# Fitting a minibinder to the C-terminal domain of CapF

How does a small protein grip a surface where proline and tyrosine rings lie among histidines, charged side chains and exposed backbone? Covering nonpolar atoms is generally favorable, but polar groups stripped of water need new partners. A 90-residue minibinder faces this problem on its target, a bacterial protein containing the C-terminal domain of the capsular polysaccharide assembling protein CapF.

Target sequence: MTENGALPPSDRVHPPTYERRDERGDFVEIVNEGPWETVIHGRMHAGATLGQHYHKECRALFYLVSGRAEVSIVHLAEGGQRSREVLGPRQGIYLLPYETHKIHFTEESAFVLLKSYRYDPEKPDVYPHPIA

Starting binder: DIKKEYVEMILEVARLAYSNGKKLGEITYIEFKEKEKYVEIKLELKLPKGPKMIINARVNKNGYIIFIHIVVLFKGKKINEYEFDTRKNV

The predicted pose of the binder on its target:
Amino acid sequence: MTENGALPPSDRVHPPTYERRDERGDFVEIVNEGPWETVIHGRMHAGATLGQHYHKECRALFYLVSGRAEVSIVHLAEGGQRSREVLGPRQGIYLLPYETHKIHFTEESAFVLLKSYRYDPEKPDVYPHPIA
Amino acid sequence: DIKKEYVEMILEVARLAYSNGKKLGEITYIEFKEKEKYVEIKLELKLPKGPKMIINARVNKNGYIIFIHIVVLFKGKKINEYEFDTRKNV
């Protein structure tokens, strides 16, 4: 087991692949790769938590539209090393297979979540793993 | 026995939630309710030094935990809680 179980933070934050602001408004290309099978958007109150699970096959991209979120990851394939990132508006993070994640929103937030697999209630590929 | 397997899966989650993966304590109550698409399972455990853990879970017919709620009580007061749901009322 590594001494801290944490990974360096900044390598995990994903900026938009393209963005533009003009008098009409904002245009943001969250990601320019795929494929993606499931796209979710939502809003969370400050103090809300998502996740505390991992996937064995599905990868995801969590993208914060507005607000602020703390993302904690346990890297199961690397001996349980831990990492933590803070996301602000227009920042995302990939959540890979065998990465247990907890997303804690510290402000009223809006997000988009992209998943590489469709939800299958018979085989959801979601494994509960509570983390502090 | 499939029910025994489900109980062990649920206990593994509970160990992570409360004791960093280590053994929790002794089961003092088990209840199973068979439903069309899943089994409902209730467990109560006595933890070292007095707390009580109550677990309510649903495991689908393919062996996936689709809902689990874990509450730890000490002297009647909730001191820890974990909830997981793949989707509401799946």

All structures and outcomes here are computed, and none has been checked by experiment. Each round makes one substitution in the best design so far and compares the variant with that design.

## The first helix and the tail

Round 1 makes M9Q in the binder's first helix, where Met9 has no lasting contact with the target. Can this variant out-bind the starting design?

Prediction: No, it ties. Gln9 also stays clear of the target. Binder Val90 gains contact with target Leu113 without evident benefit, and Met9 stays.

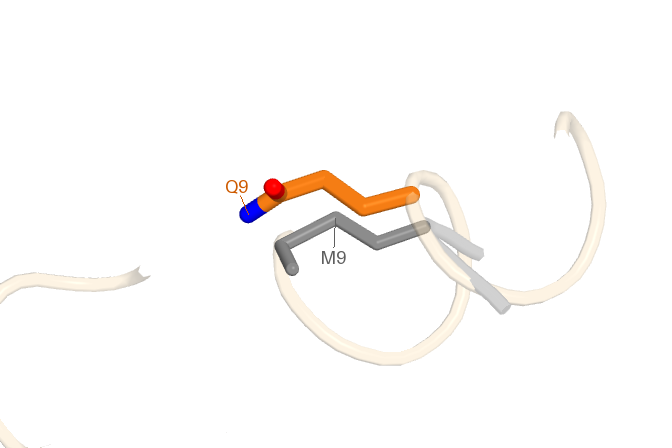
M9Q, with the old side chain gray and the new one orange; target residues, blue in close-ups, are too distant to appear. Throughout, dashed lines are the polar contacts of just the one model drawn; the description keeps to bonds found in a majority of the models.

Round 2 concerns Arg87, in the binder's tail loop, which rests against target Tyr119. What would you expect R87V to do to binding, if anything?

Prediction: Probably nothing. Val87 leaves the tyrosine, and binder Thr86 loses its packing and hydrogen bond there too, suggesting that these contacts are dispensable. Arg87 stays.

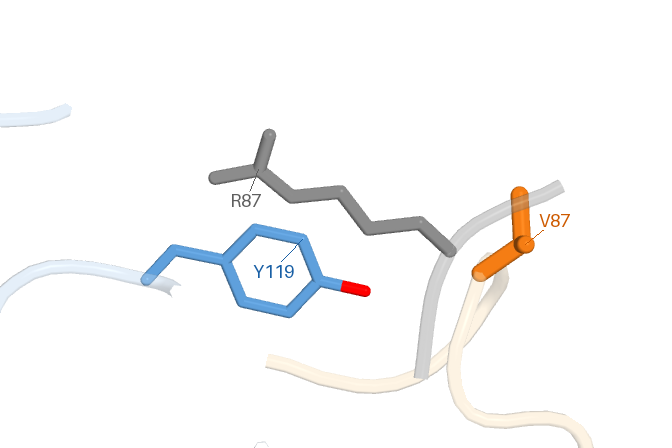
R87V beside target Tyr119.

Round 3 makes A14G in the first helix, where binder Ala14 has no steady target partner. Does this impair binding?

Prediction: No, it improves binding, and A14G is carried forward. Gly14 has no partner either, but binder Phe84 now reaches target Tyr127, and binder Asn89 meets target His53. Removing the methyl group may let the binder settle differently, although local contacts offer no explanation.

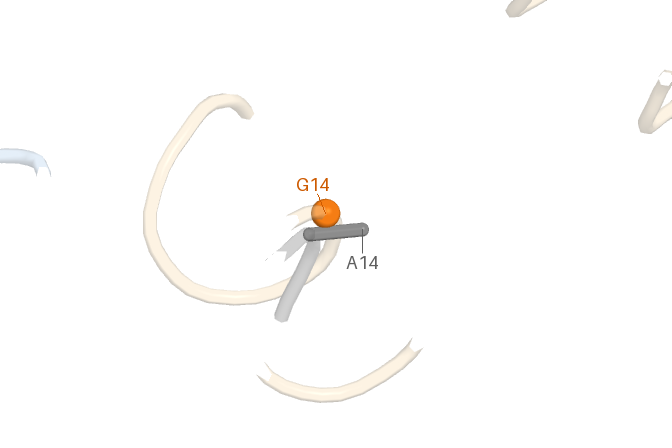
A14G, with no target residue near enough to draw.

## The first strand and the contact loops

Round 4 makes I30E in the binder's first strand, where Ile30 does not engage the target. Is binding preserved?

Prediction: Yes, essentially preserved. Glu30 also makes no steady contact, which may explain why its charge is tolerated. Binder Asn89 slips off target His53, and the substitution is not kept.

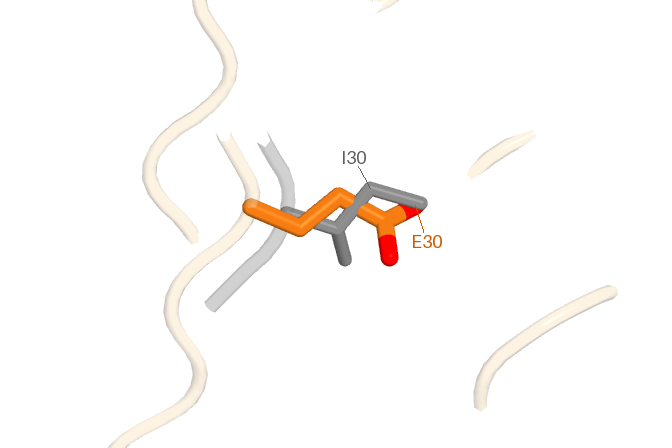
I30E, with no target residue within drawing range.

Round 5 makes I65T in a binder loop, where Ile65 leans on target Pro128. Does the variant bind more tightly than the best design so far?

Prediction: No, binding is essentially unchanged. Thr65 still reaches the proline, so a smaller branched side chain seems sufficient. Ile65 stays.

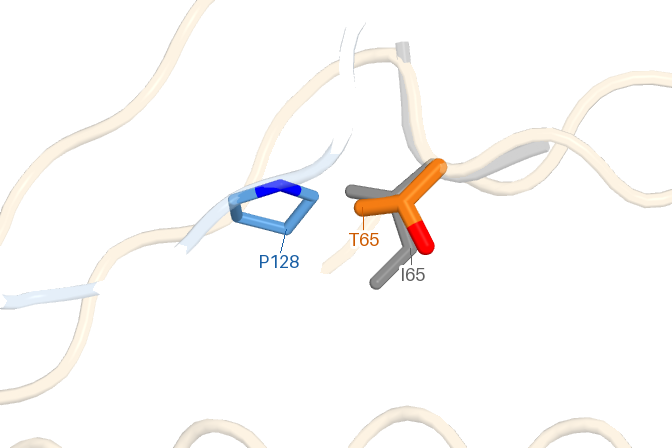
I65T beside target Pro128.

Round 6 makes R87Q, replacing the binder arginine that lies against target Tyr119. Can this variant out-bind the best design so far?

Prediction: No, it ties and is set aside. Gln87 only grazes the tyrosine, and binder Thr86 again loses its hold on it. As with valine, these contacts appear to add little.

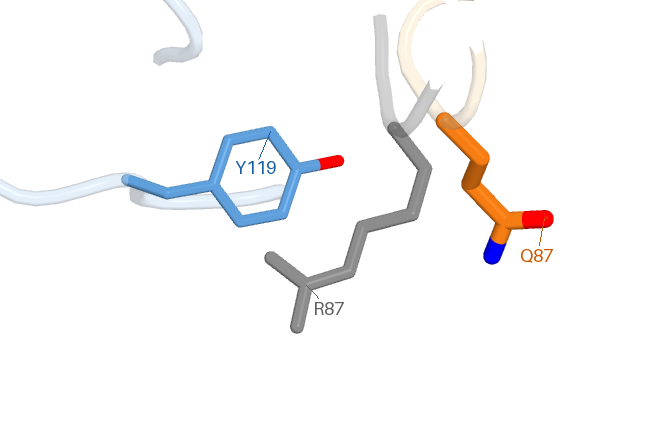
R87Q beside target Tyr119.

## The fifth strand and the adjoining loop

Round 7 concerns Tyr82 in the binder's fifth strand. It lies against target Gln52, Pro128 and Pro130 and hydrogen-bonds to the backbone of Gln52 and His129. What would you expect from Y82A?

Prediction: Probably much weaker binding, so Tyr82 stays. Ala82 reaches only target Pro130. Binder Leu16, Phe84 and Asn89 lose contact with target Pro130, Tyr127 and His53, respectively, though binder Asn62 gains target Lys123. A methyl group presumably cannot replace the ring's surface or the hydroxyl's bonds.

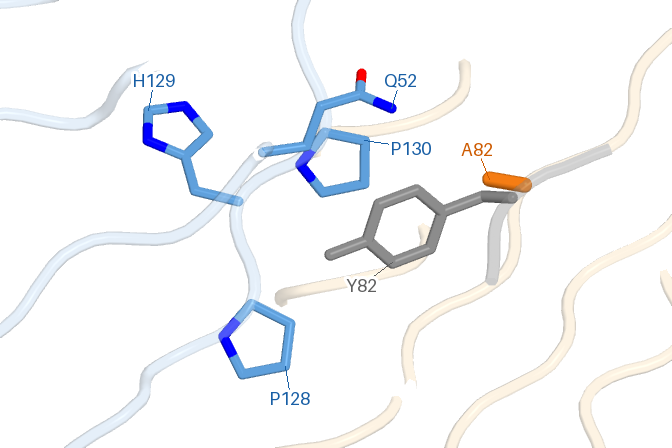
Y82A among target Gln52, Pro128, His129 and Pro130.

Round 8 makes F84L on the same strand, where binder Phe84 touches target His53, Val126, Tyr127 and Pro128. Does this impair binding?

Prediction: No, binding improves, and F84L is carried forward. Leu84 keeps all those partners except Tyr127, while binder Thr86 gains contact with target Val126. Leucine may fit this largely nonpolar patch more comfortably than a broad, rigid ring.

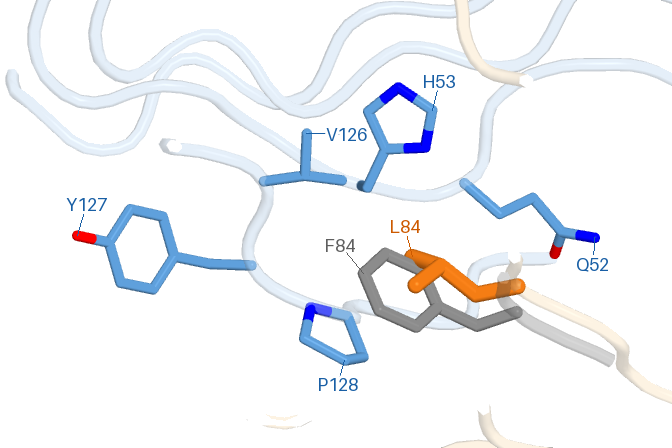
F84L among target Gln52, His53, Val126, Tyr127 and Pro128.

Round 9 makes Y82E, replacing the binder tyrosine that spans target Gln52, Pro128 and Pro130 and bonds to nearby backbone. Is binding preserved?

Prediction: No, it is greatly reduced, and the variant is dropped. Glu82 hydrogen-bonds to target Gln52 but leaves the prolines, and binder Thr86 stops packing against target Tyr119. A carboxylate is probably a poor cover for nonpolar rings.

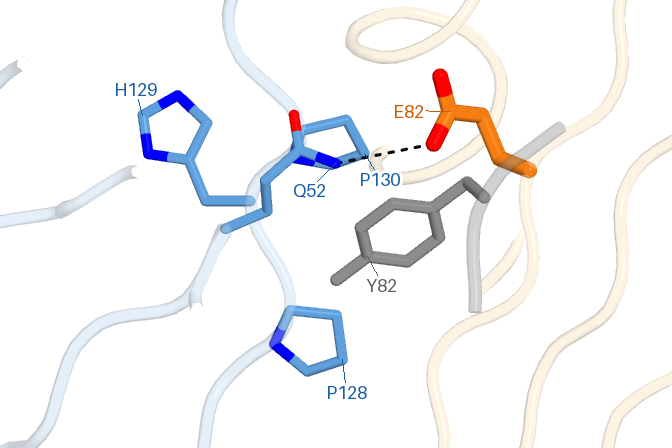
Y82E among target Gln52, Pro128, His129 and Pro130.

Round 10 makes Y82R, putting a positive charge where the same binder tyrosine meets target Gln52 and the prolines. Does this variant bind more tightly?

Prediction: No, binding is far weaker, so Tyr82 stays. Arg82 also bonds to target Gln52 without covering the prolines. Binder Leu84 trades target His53 and Val126 for Pro130. With either charge, a hydrogen bond seems unable to compensate for the lost ring.

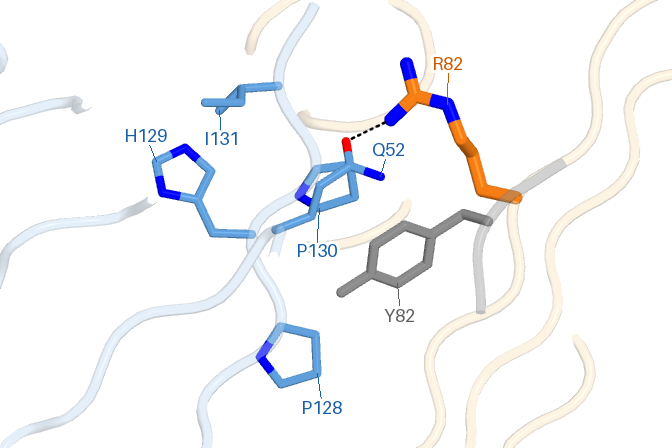
Y82R among target Gln52, Pro128, His129, Pro130 and Ile131.

Round 11 makes T86S in the tail loop. Binder Thr86 hydrogen-bonds to target Tyr119 and nestles against Tyr119, Pro124 and Val126. Can the variant out-bind the best design so far?

Prediction: Yes, it can, and T86S is carried forward. Ser86 keeps the hydrogen bond but packs only against target Pro124. Reduced contact does not explain the gain; perhaps the loop sits more easily without threonine's methyl group.

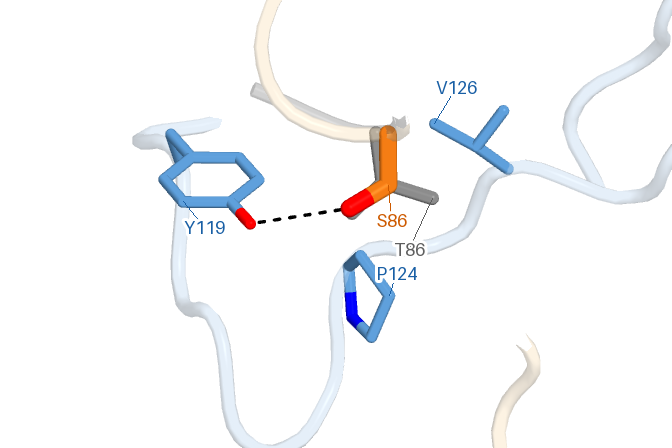
T86S among target Tyr119, Pro124 and Val126.

Round 12 makes Y82F. Binder Tyr82 now hydrogen-bonds to the backbone of target Gln52 while covering Gln52, Pro128 and Pro130. What would you expect removing its hydroxyl to do, if anything?

Prediction: Probably weaken binding, so Tyr82 stays. Phe82 keeps the packing but lacks the hydrogen bond, suggesting that the hydroxyl contributes in its own right. Binder Tyr64 also loses contact with target Glu122.

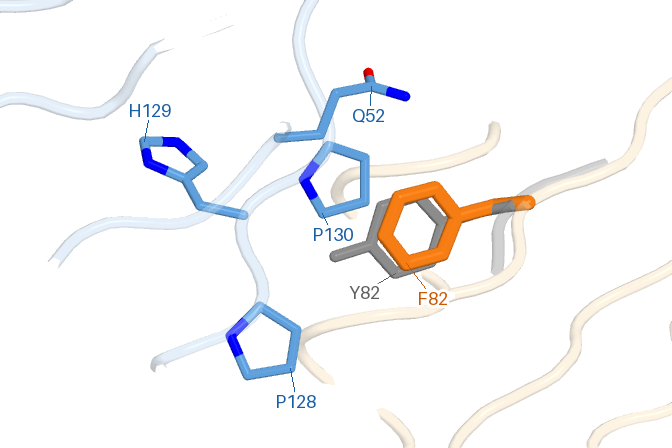
Y82F among target Gln52, Pro128, His129 and Pro130.

## Around the target's prolines and strands

Round 13 makes A17G in the first helix, where binder Ala17 touches target Pro130. Does this impair binding?

Prediction: No, binding is left intact, though Ala17 stays. Gly17 hardly reaches the proline, binder Leu16 leaves it, and binder Tyr64 leaves target Glu122. These contacts appear secondary.

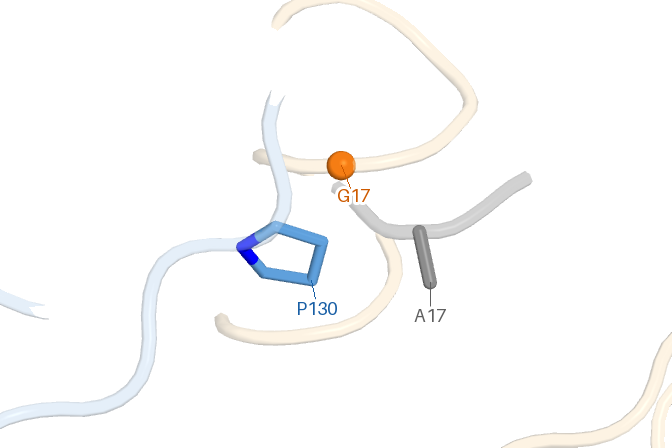
A17G beside target Pro130.

Round 14 makes S86P, where binder Ser86 hydrogen-bonds to target Tyr119 and touches Pro124. Is binding preserved?

Prediction: No, it falls sharply, so Ser86 stays. Pro86 touches only target Val126. Binder Asn89 shifts from target Lys115 and Val126 to Leu50 and the backbone of Gly51. Since losing the bond to target Tyr119 was tolerated earlier, proline's constrained backbone may do the damage by redirecting the tail.

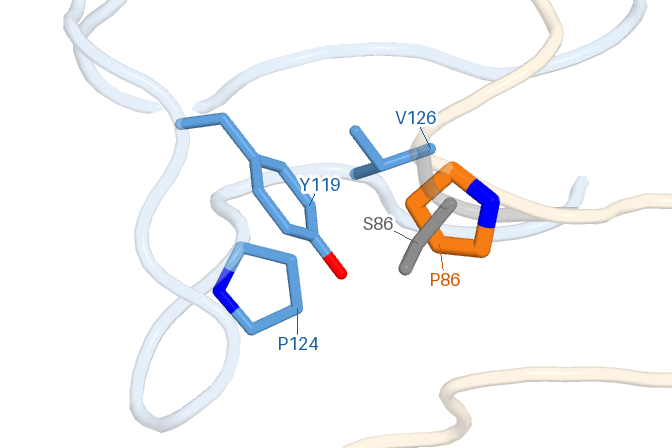
S86P among target Tyr119, Pro124 and Val126.

Round 15 makes V90I at the binder's C-terminus. Val90 by now sits among target Leu50, His101, Ile103 and Leu113, its backbone hydrogen-bonded to His53, His55 and His101. Does the variant bind more tightly?

Prediction: No, binding is essentially unchanged, and Val90 stays. Ile90 keeps the same partners, while binder Tyr64 leaves target Glu122. The pocket seems to accept an extra carbon without rewarding it.

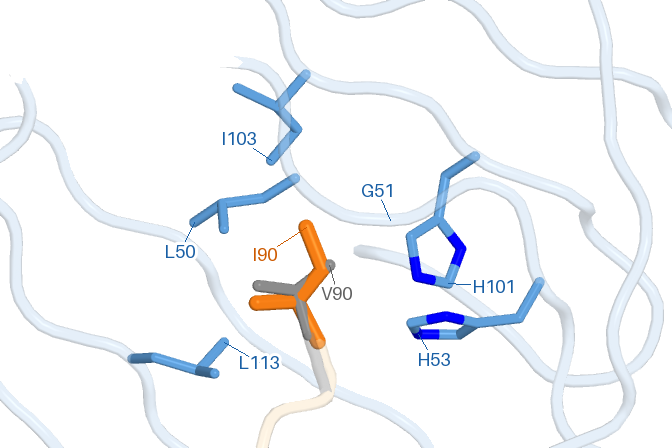
V90I among target Leu50, Gly51, His53, His101, Ile103 and Leu113.

Round 16 makes Y82S, shortening the binder side chain that bonds to target Gln52 and covers Pro128 and Pro130. Can this variant out-bind the best design so far?

Prediction: No, it falls short and is dropped. Ser82 has no lasting contact, its hydroxyl presumably out of reach. Binder Tyr64 and Leu84 lose target Glu122 and Val126, respectively. The contacts do not explain why serine costs less than alanine did in an earlier design.

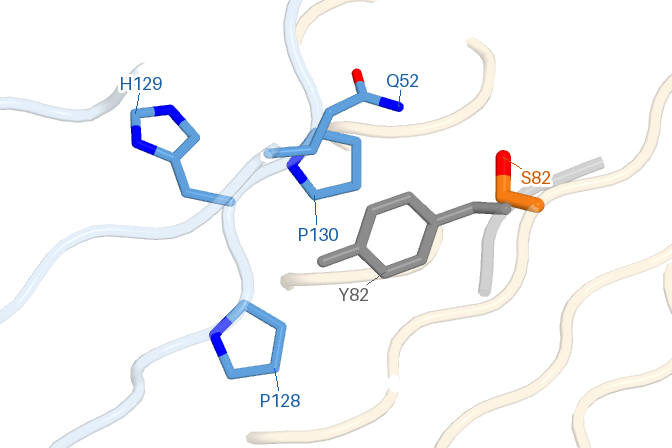
Y82S among target Gln52, Pro128, His129 and Pro130.

Round 17 concerns Ile68 in the binder's fourth strand, which rests on target Pro128. What would you expect I68P to do?

Prediction: Probably weaken binding greatly, so Ile68 stays. The variant cannot be placed reliably on the target, leaving its contacts unknown. Proline lacks a backbone amide hydrogen and may disrupt the binder's sheet.

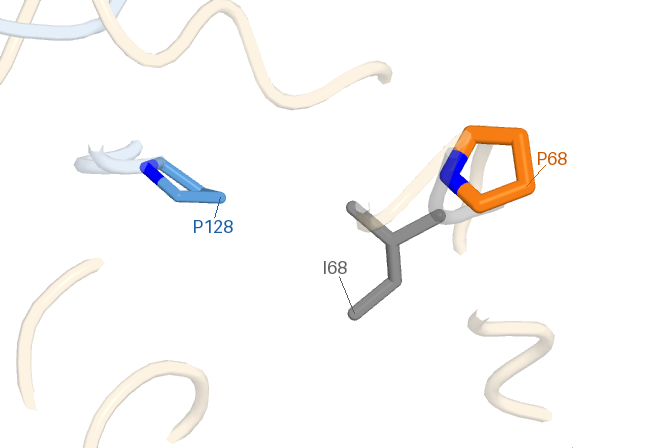
I68P, overlaid on the earlier design's pose, beside target Pro128.

## The whole interface

The best design overall combines A14G, F84L and T86S. It has a confidently modelled interface and is predicted to bind far better than the starting binder.

Final binder: DIKKEYVEMILEVGRLAYSNGKKLGEITYIEFKEKEKYVEIKLELKLPKGPKMIINARVNKNGYIIFIHIVVLFKGKKINEYELDSRKNV

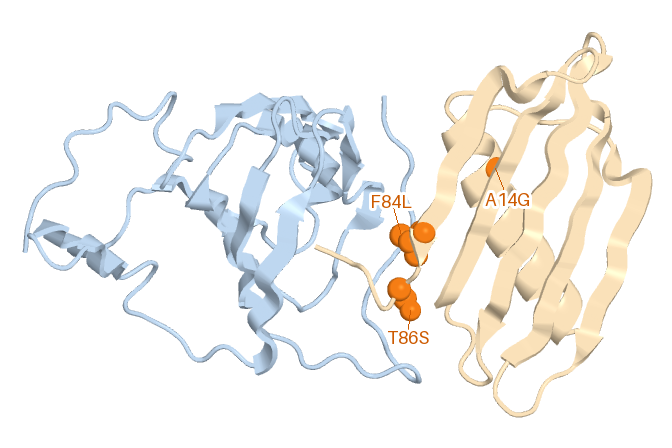
The final complex, with the target pale blue, the binder pale orange and side chains that differ from the start as orange spheres.

What does this target want? The predictions favor nonpolar cover for its proline-rich loop, combined with hydrogen bonds to exposed backbone. Binder Tyr82 supplies both and outperforms every replacement tried. They also favor leucine over phenylalanine at binder position 84, serine over threonine at 86 and, for unclear reasons, glycine at 14.

In the model, binder Asn60 and Asn62 bond to the target loop's backbone and binder Tyr64 lies along it, though none was varied. Binder position 90 fills a pocket about equally well with valine or isoleucine, and positions 9, 17, 30, 65 and 87 tolerate the substitutions tried. The predictions argue against small or charged residues at binder position 82, against removing its hydroxyl, and against proline at 68 or 86.